How a 63-residue minibinder met a Brix domain protein

The surface covered by this binder was a patch of strands edged by loops, with one helix alongside. Two target aromatics, Trp69 and Tyr95, sat among basic residues: Arg68, Arg70, Lys75 and Lys182. Next to them ran the strand from Lys182 to Cys185, then a loop from Arg186 to Asn189. The helix added Ala126, Asp129 and Met133. The target was the probable Brix domain-containing ribosomal biogenesis protein from Candidatus Bathyarchaeota archaeon, and Brix domain proteins are known for their part in ribosome assembly. Every structure and every verdict on binding here was computed; nothing was measured at the bench.

The target sequence was: MAKELREEYNRVLITTSHRPSRRVRSFINDLKLVIPDAIKVNRGKMGLHDVMATALENRCNRIVIVSRWRGNPGKMCFYKLSSNNTYIQIDPVVYISSVKLAREVKDRIYFKPKEAIMDINSNNKALVDFGNMLSKALNIKEWSQTDLYVKVKIKESQKFFCTILFVKNNTNTLCGPIINVKHICRLKN

The starting binder was: MSDDDDFLNKEFLSEAVGTAEEAKKEFKKLVKDGKLYPGPDFKVESMSDKELILFMKEVLSYQ

In silico complex, binder last:
Amino acid sequence: MAKELREEYNRVLITTSHRPSRRVRSFINDLKLVIPDAIKVNRGKMGLHDVMATALENRCNRIVIVSRWRGNPGKMCFYKLSSNNTYIQIDPVVYISSVKLAREVKDRIYFKPKEAIMDINSNNKALVDFGNMLSKALNIKEWSQTDLYVKVKIKESQKFFCTILFVKNNTNTLCGPIINVKHICRLKN
Amino acid sequence: MSDDDDFLNKEFLSEAVGTAEEAKKEFKKLVKDGKLYPGPDFKVESMSDKELILFMKEVLSYQ
């Protein structure tokens, strides 16, 4: 019973804090397009319990909540479906320095992936740890059976903790937003 | 609204850290313990005392 429900629960619900800015709304639209099996819901007046009920109803095993900071996407929090059909917060909490929306990315293409894979090309353990946390948070895989995948790249940065890029399969062609991560925080065990 | 995914309970915020010096201590402890991963050029001394205290109050709420 529980195994069958978890196997059927493969979507990612993406929503916002209350009263999101236009820029936050654009950012979650961009995320929805590059994260496979993502659905977007408007936060409206929903409390967290309502968001979780919506996620369960839509067979989501993950939730992403994007919070506003001074009119921009500022923070991302992640939740997973547990064995008790409840959602618990998981690592990491991501603090965002800035984003470049997909429409602002030069030479960006539109590409709707079937799968996402993680690309961490770094000897930096903190970036590898982050990539592993993000993979669990967003159902990102290590390998794809098809060429219909987006590669999530965790790029080392001199200024930021890292930059997250979305590229089409084995190309260097950008197909989503650019996310400059300021720092990340882990939760208490 | 003023509660844009409120970062912390106000009671907890007021009790966690009260000074910039306390906030700097907690920042260093969390980095050492692998609980906080700052960017390469992120420096606590470049933040105002108010910003640092509020930031650490929120981060500590996840601990």

In the starting model, the binder laid Tyr37 against the target's helix and neighboring strand, and paired Glu58 with the target's Lys75. Its Asp4 met Arg68, while Tyr62 and Gln63 reached the loop after Cys185. Each trial below changed the best design so far.

Trial 1. The mutations were D5T, in the loop near the binder's start, and P38V, in the loop beside Tyr37. The modeled complex suggested that the pair tightened binding to the target by a large margin, so both were carried forward. Neither Asp5 nor Thr5 had a steady contact. Pro38 had only grazed the target's Phe161, Lys182 and His183, whereas Val38 packed on His183, perhaps because a nonpolar side chain suited that ring. Elsewhere, Phe7 gained packing on Lys75 and Gly39 lost a backbone hydrogen bond with Lys182. The two mutations were not separated.

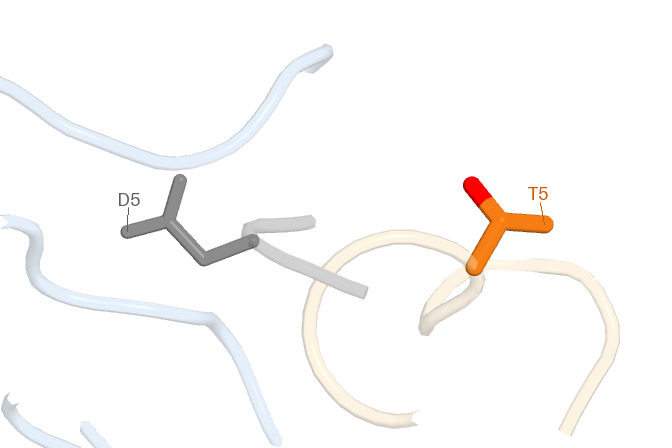
D5T in close-up, with the old side chain gray and the new one orange, the old binder laid onto the new pose, and no target residue close enough to be drawn. In every panel, a dashed line is a polar contact in that particular model; only those that persist from model to model count as bonds in the text.

Trial 2. The mutations were D4E, K35R and Q63N, all in loops. Owing to them, the complex was predicted to weaken, and the best design so far stayed as it was. Glu4 kept Asp4's packing on the target's Trp69. Arg35 kept the backbone pairing with Arg186, added a hydrogen bond to that residue's backbone and packed on Lys188. Gln63, however, had held the backbone of Arg186 through its side chain, and Asn63 lost that bond, possibly because it was shorter.

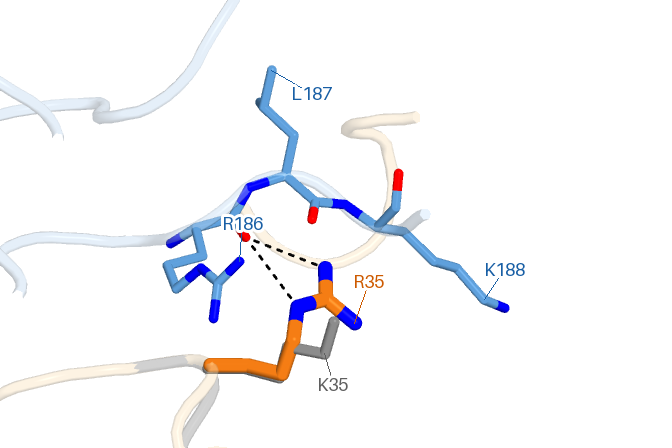
K35R in close-up, with the target's Arg186, Leu187 and Lys188.

Trial 3. The mutations were D3Y and F42M, in loops, and E58R, in the second helix. Scoring against the target placed this version far below the best design so far, which was kept. Asp3 had formed a salt bridge with Arg68; Tyr3 packed on Trp69 instead. Met42 packed on Lys182 rather than His183. Glu58 had a salt bridge with Lys75 and a hydrogen bond to Tyr95, and Arg58 kept only a marginal touch on Tyr95. A likely contributor was charge, since Arg58 brought a positive group toward a positive lysine.

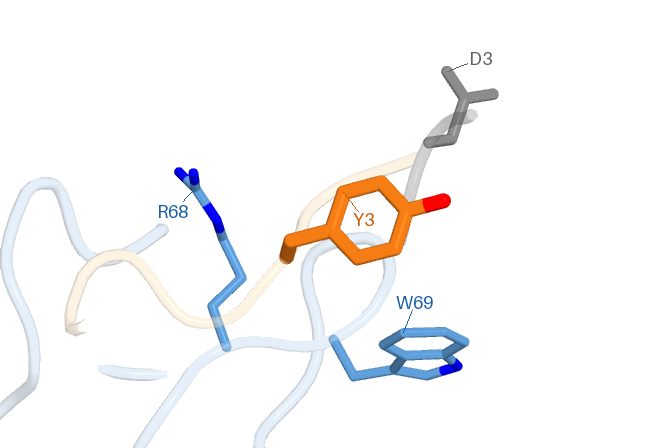
D3Y in close-up, the old binder laid onto the new pose, with the target's Arg68 and Trp69.

Trial 4. The mutations were T5D, which restored the starting residue, D33E in the first helix, and E58D in the second. The mutated binder was predicted to grip the target more tightly, and all three were carried forward. Positions 5 and 33 had no steady contact before or after. Asp58 kept everything Glu58 had done: the salt bridge with Lys75, and the hydrogen bond and packing on Tyr95. That fits a site that wants a negative charge, but it doesn't explain a gain. New contacts appeared elsewhere, with Asp6 bridging to Arg19, Phe7 packing on Gly74 and Leu54 on Trp69.

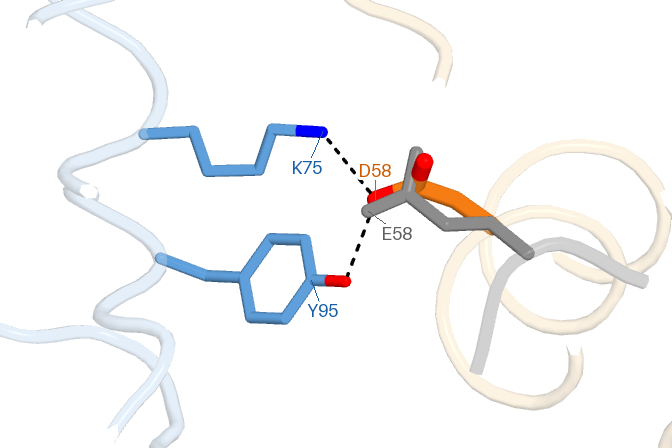
E58D in close-up, with the target's Lys75 and Tyr95.

Trial 5. The mutations were F7I, N9F and Q63E, all in loops. Compared with the best design so far, they were predicted to reduce affinity for the target, and they were dropped. Phe7 had packed on Trp69, Gly74, Lys75 and Tyr95; Ile7 only brushed Ser67 and Arg68, perhaps because it had no aromatic ring to lay against them. Position 9 stayed marginal, near Lys75. Glu63 lost the side-chain bond to the backbone of Arg186, though it packed on Lys188 and bonded to it through its own backbone. Tyr62 lost its backbone pairing with Lys188.

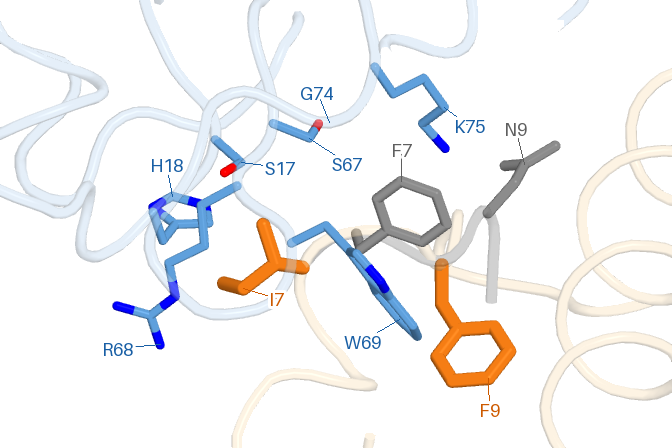
F7I and N9F in close-up, with the target's Ser17, His18, Ser67, Arg68, Trp69, Gly74 and Lys75.

Trial 6. The mutations were K35W and D41Q, in loops, and E51T, in the second helix. When they were introduced into the best design so far, predicted binding to the target declined sharply, and they were dropped. Lys35 had paired its backbone with that of Arg186, Asp41 had been marginal near Gln158, and Glu51 had no steady contact. The model could not place the new version reliably, so there were no new contacts to compare, and the old ones don't explain so large a drop.

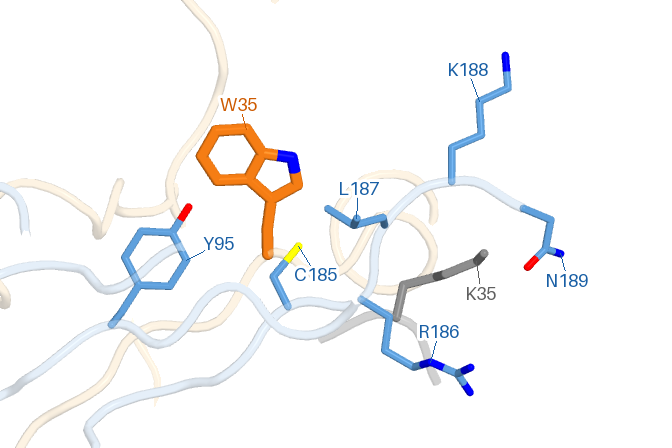
K35W in close-up, the variant laid onto the earlier design's pose, with the target's Tyr95, Cys185, Arg186, Leu187, Lys188 and Asn189.

Trial 7. The mutations were D41E, D58K and Q63L, with position 58 in the second helix and the others in loops. The modeled complex suggested that they loosened binding to the target greatly, and the best design so far was kept. Again no trustworthy pose emerged. What was at stake was Asp58's salt bridge with Lys75 and Gln63's bond to the backbone of Arg186. Lys58 would have set like charge against Lys75, a plausible part of the loss, though the three mutations came together.

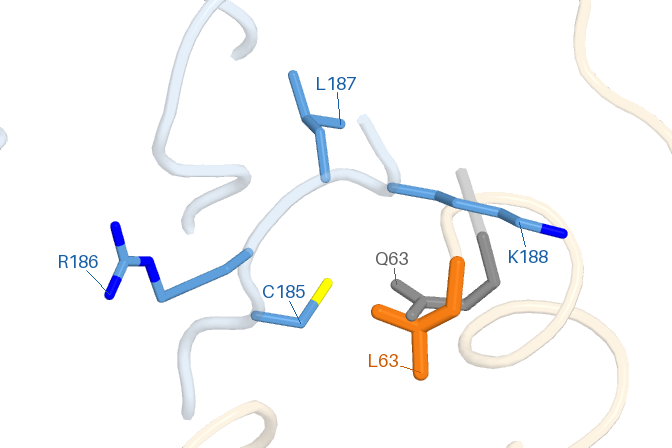
Q63L in close-up, with the target's Cys185, Arg186, Leu187 and Lys188.

Trial 8. The mutations were D3N and P40S, in loops, and E51D, in the second helix. With them, the complex was predicted to stay about as strong as before, so the best design so far was left unchanged. Asn3 made a backbone hydrogen bond to Arg68, where Asp3 had only grazed it. Ser40 lost most of Pro40's packing on Gln158. Asp51 formed a salt bridge with Arg70, where Glu51 had no steady partner. Perhaps these gains and the loss roughly canceled.

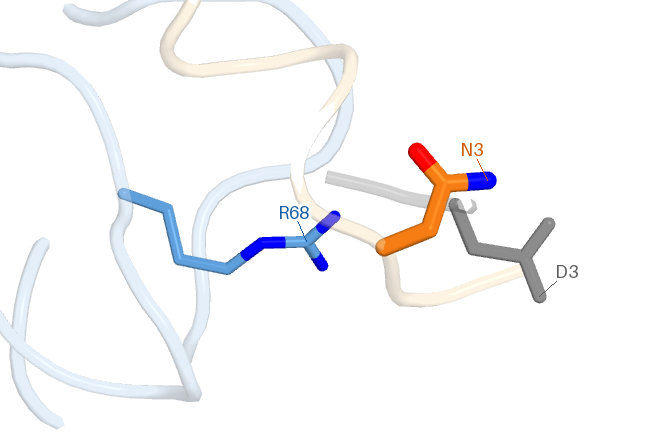
D3N in close-up, with the target's Arg68.

Trial 9. The mutations were L8I and L36P, in loops, and V59E, in the second helix. Scoring against the target placed this version far below the best design so far, and it was not carried forward. Leu8 had been marginal near Lys75, Leu36 had packed on Cys185, and Val59 had packed on Tyr95. The new pose was too uncertain to read. One possible factor was Glu59, which put a charge where a nonpolar side chain had met an aromatic ring.

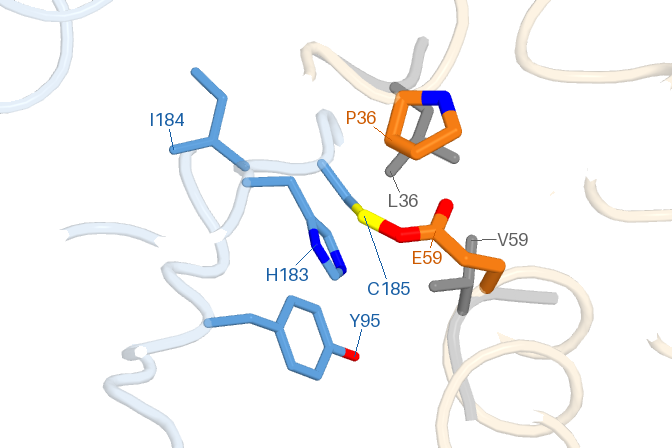
L36P and V59E in close-up, with the target's Tyr95, His183, Ile184 and Cys185.

Trial 10. The mutations were K10P and A16G, in loops, and K57R, in the second helix. The mutated binder was predicted to grip the target more tightly, and all three were carried forward. None of these positions had a steady contact, before or after. The changes lay in the acidic stretch nearby: Asp5 packed on Arg19, and Asp6 packed on Trp69 and bonded to the backbone of Arg70. In exchange, Asp4 left Trp69, Asp6 lost its salt bridge with Arg19, and Phe7 lost a backbone bond to Lys75. The contacts don't show which mutation mattered, or why.

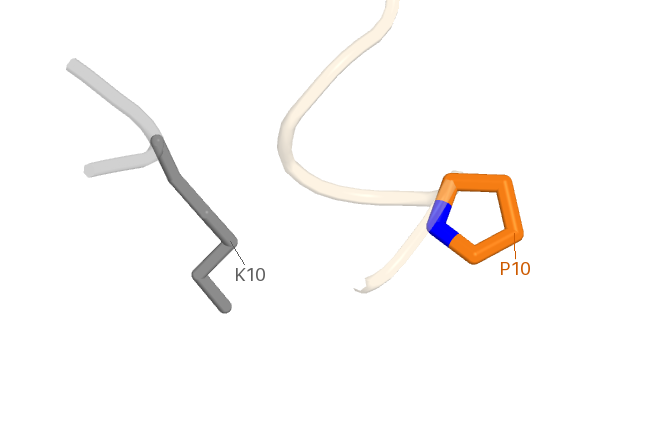
K10P in close-up, the old binder laid onto the new pose, with no target residue close enough to be drawn.

Trial 11. The mutations were D3W and F7L, both in the loop at the binder's start. Compared with the best design so far, they were predicted to reduce affinity for the target, and they were dropped. Trp3 packed on Trp69, Lys75 and Tyr95, which Phe7 had also covered. Leu7 lost all steady contact, including the backbone pairing with Arg68. Asp5 came away from Arg19, and Asp6 from the backbone of Arg70. The new tryptophan perhaps took Phe7's place without making up for the rest.

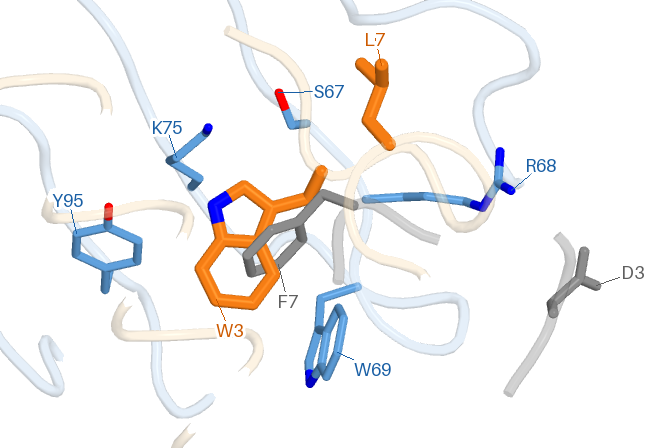
F7L and D3W in close-up, the old binder laid onto the new pose, with the target's Ser67, Arg68, Trp69, Lys75 and Tyr95.

Trial 12. The mutations were Y37A, in a loop, with E51Q and Y62H, in the second helix. When they were introduced into the best design so far, predicted binding to the target declined, and they were dropped. Tyr37 had packed on Ala126, Asp129, Phe161, Ile184 and Arg186 and hydrogen-bonded to Asp129. Ala37, probably too small to reach as far, kept only Phe161, Ile184 and the backbone pairing. Gln51 lost a salt bridge that Glu51 by now made with Lys182. His62 kept the bond to Lys75 and gained one to Gln89, but lost the backbone pairing with Lys188.

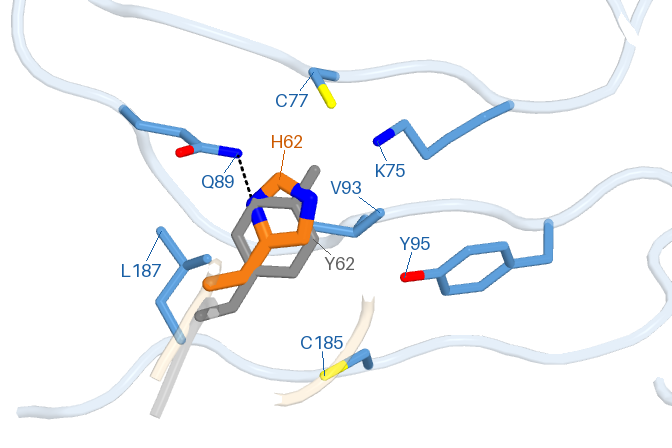
Y62H in close-up, with the target's Lys75, Cys77, Gln89, Val93, Tyr95, Cys185 and Leu187.

Trial 13. The mutations were F42N, in a loop, with E51N and F55V, in the second helix. The modeled complex suggested that they loosened binding to the target, and the best design so far was kept. Phe42 had packed on His183, and Asn42 touched nothing steadily. Asn51, being neutral, lost the salt bridge with Lys182. Phe55 had packed on Tyr95 and His183, and Val55 kept only a slight touch on His183. New packing by Leu36 on His183 and Asp58 on Tyr95 did not rescue the prediction.

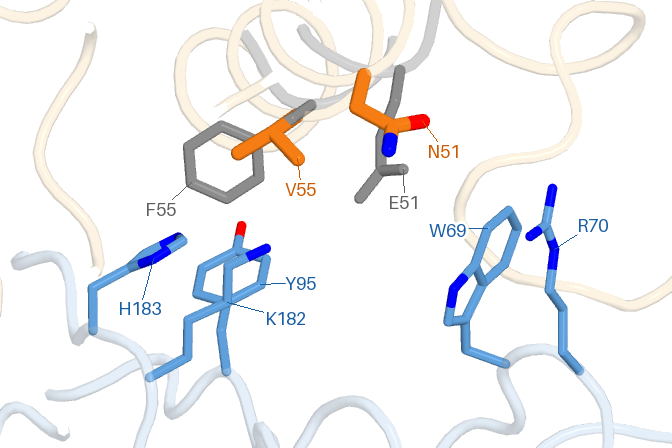
E51N and F55V in close-up, with the target's Trp69, Arg70, Tyr95, Lys182 and His183.

Trial 14. The mutations were K35L, in a loop, and V59E, in the second helix. Owing to them, the complex was predicted to weaken greatly, and they were dropped. Leu35 kept the backbone pairing with Arg186. Glu59 packed on Tyr95 and Cys185 and hydrogen-bonded to His183, while Phe42 lost its packing on His183. On paper that was no poor exchange, so the contacts leave the size of the drop unexplained.

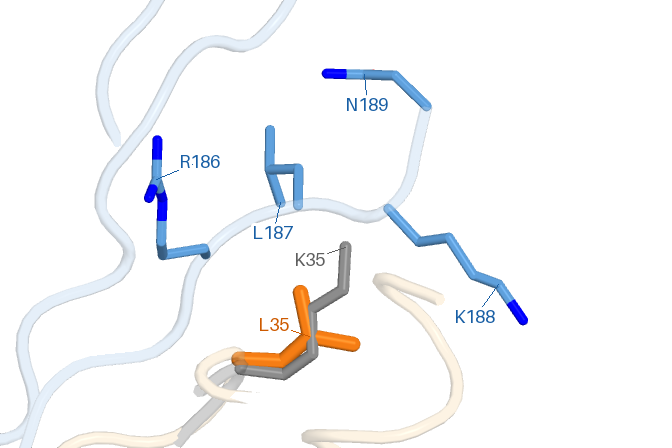
K35L in close-up, with the target's Arg186, Leu187, Lys188 and Asn189.

Trial 15. The mutations were D3E and L36W, in loops, and D58M, in the second helix. Scoring against the target placed this version far below the best design so far, which stood. Asp3 had been marginal near Arg68, Leu36 had packed on Cys185, and Asp58 had held Lys75 and Tyr95. No dependable pose came out. Met58, being uncharged, could not have kept the salt bridge with Lys75, which may account for part of the loss.

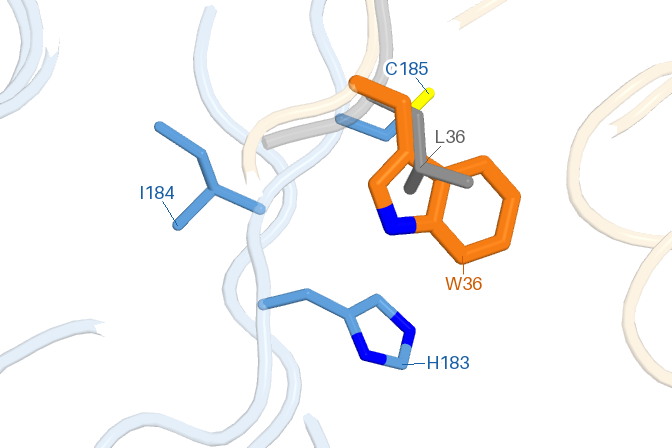
L36W in close-up, with the target's His183, Ile184 and Cys185.

The overall best was therefore the design from trial 10, predicted to bind far better than the start. It carried K10P, A16G, D33E, P38V, K57R and E58D, with Asp5 back in place.

The final binder was: MSDDDDFLNPEFLSEGVGTAEEAKKEFKKLVKEGKLYVGPDFKVESMSDKELILFMRDVLSYQ

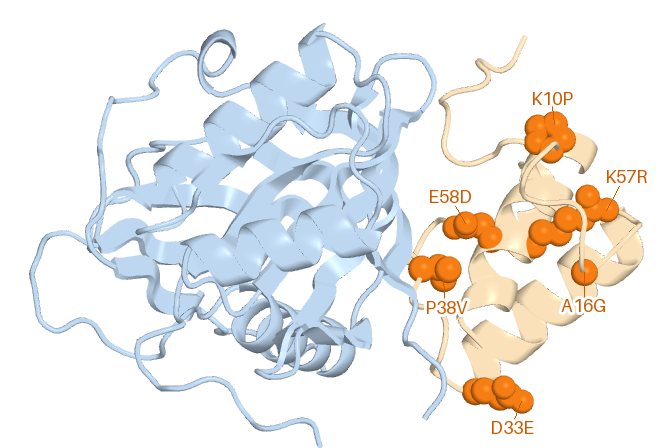
The whole final complex, with the target pale blue, the binder pale orange, and the side chains that differ from the start as orange spheres.

What, then, did this target want from a binder? At position 58, the predictions favored an acid facing Lys75: Glu and Asp both served, while Arg, Lys and Met each appeared in a much weaker version. At position 7 they favored Phe, whose ring lay among Trp69, Lys75 and Tyr95; Ile and Leu both lost that packing. Tyr37 looked valuable for its reach to the helix and Asp129, as did Phe42 and Phe55 for covering His183, though each was tested only in company. Gln63 was best left alone, since Asn, Glu and Leu all came with losses. Leu36 and Val59 seemed to call for modest nonpolar side chains; Pro or Trp at 36, and Glu at 59, came with large predicted drops. An acid at 51 could pair with Lys182 or Arg70, and acids near the binder's start suited Arg19 and Arg68. The things to avoid, on these predictions, were positive charge facing Lys75 and the loss of aromatic rings over Trp69, Tyr95 and His183. Because mutations came in groups, these remain leanings, not proofs.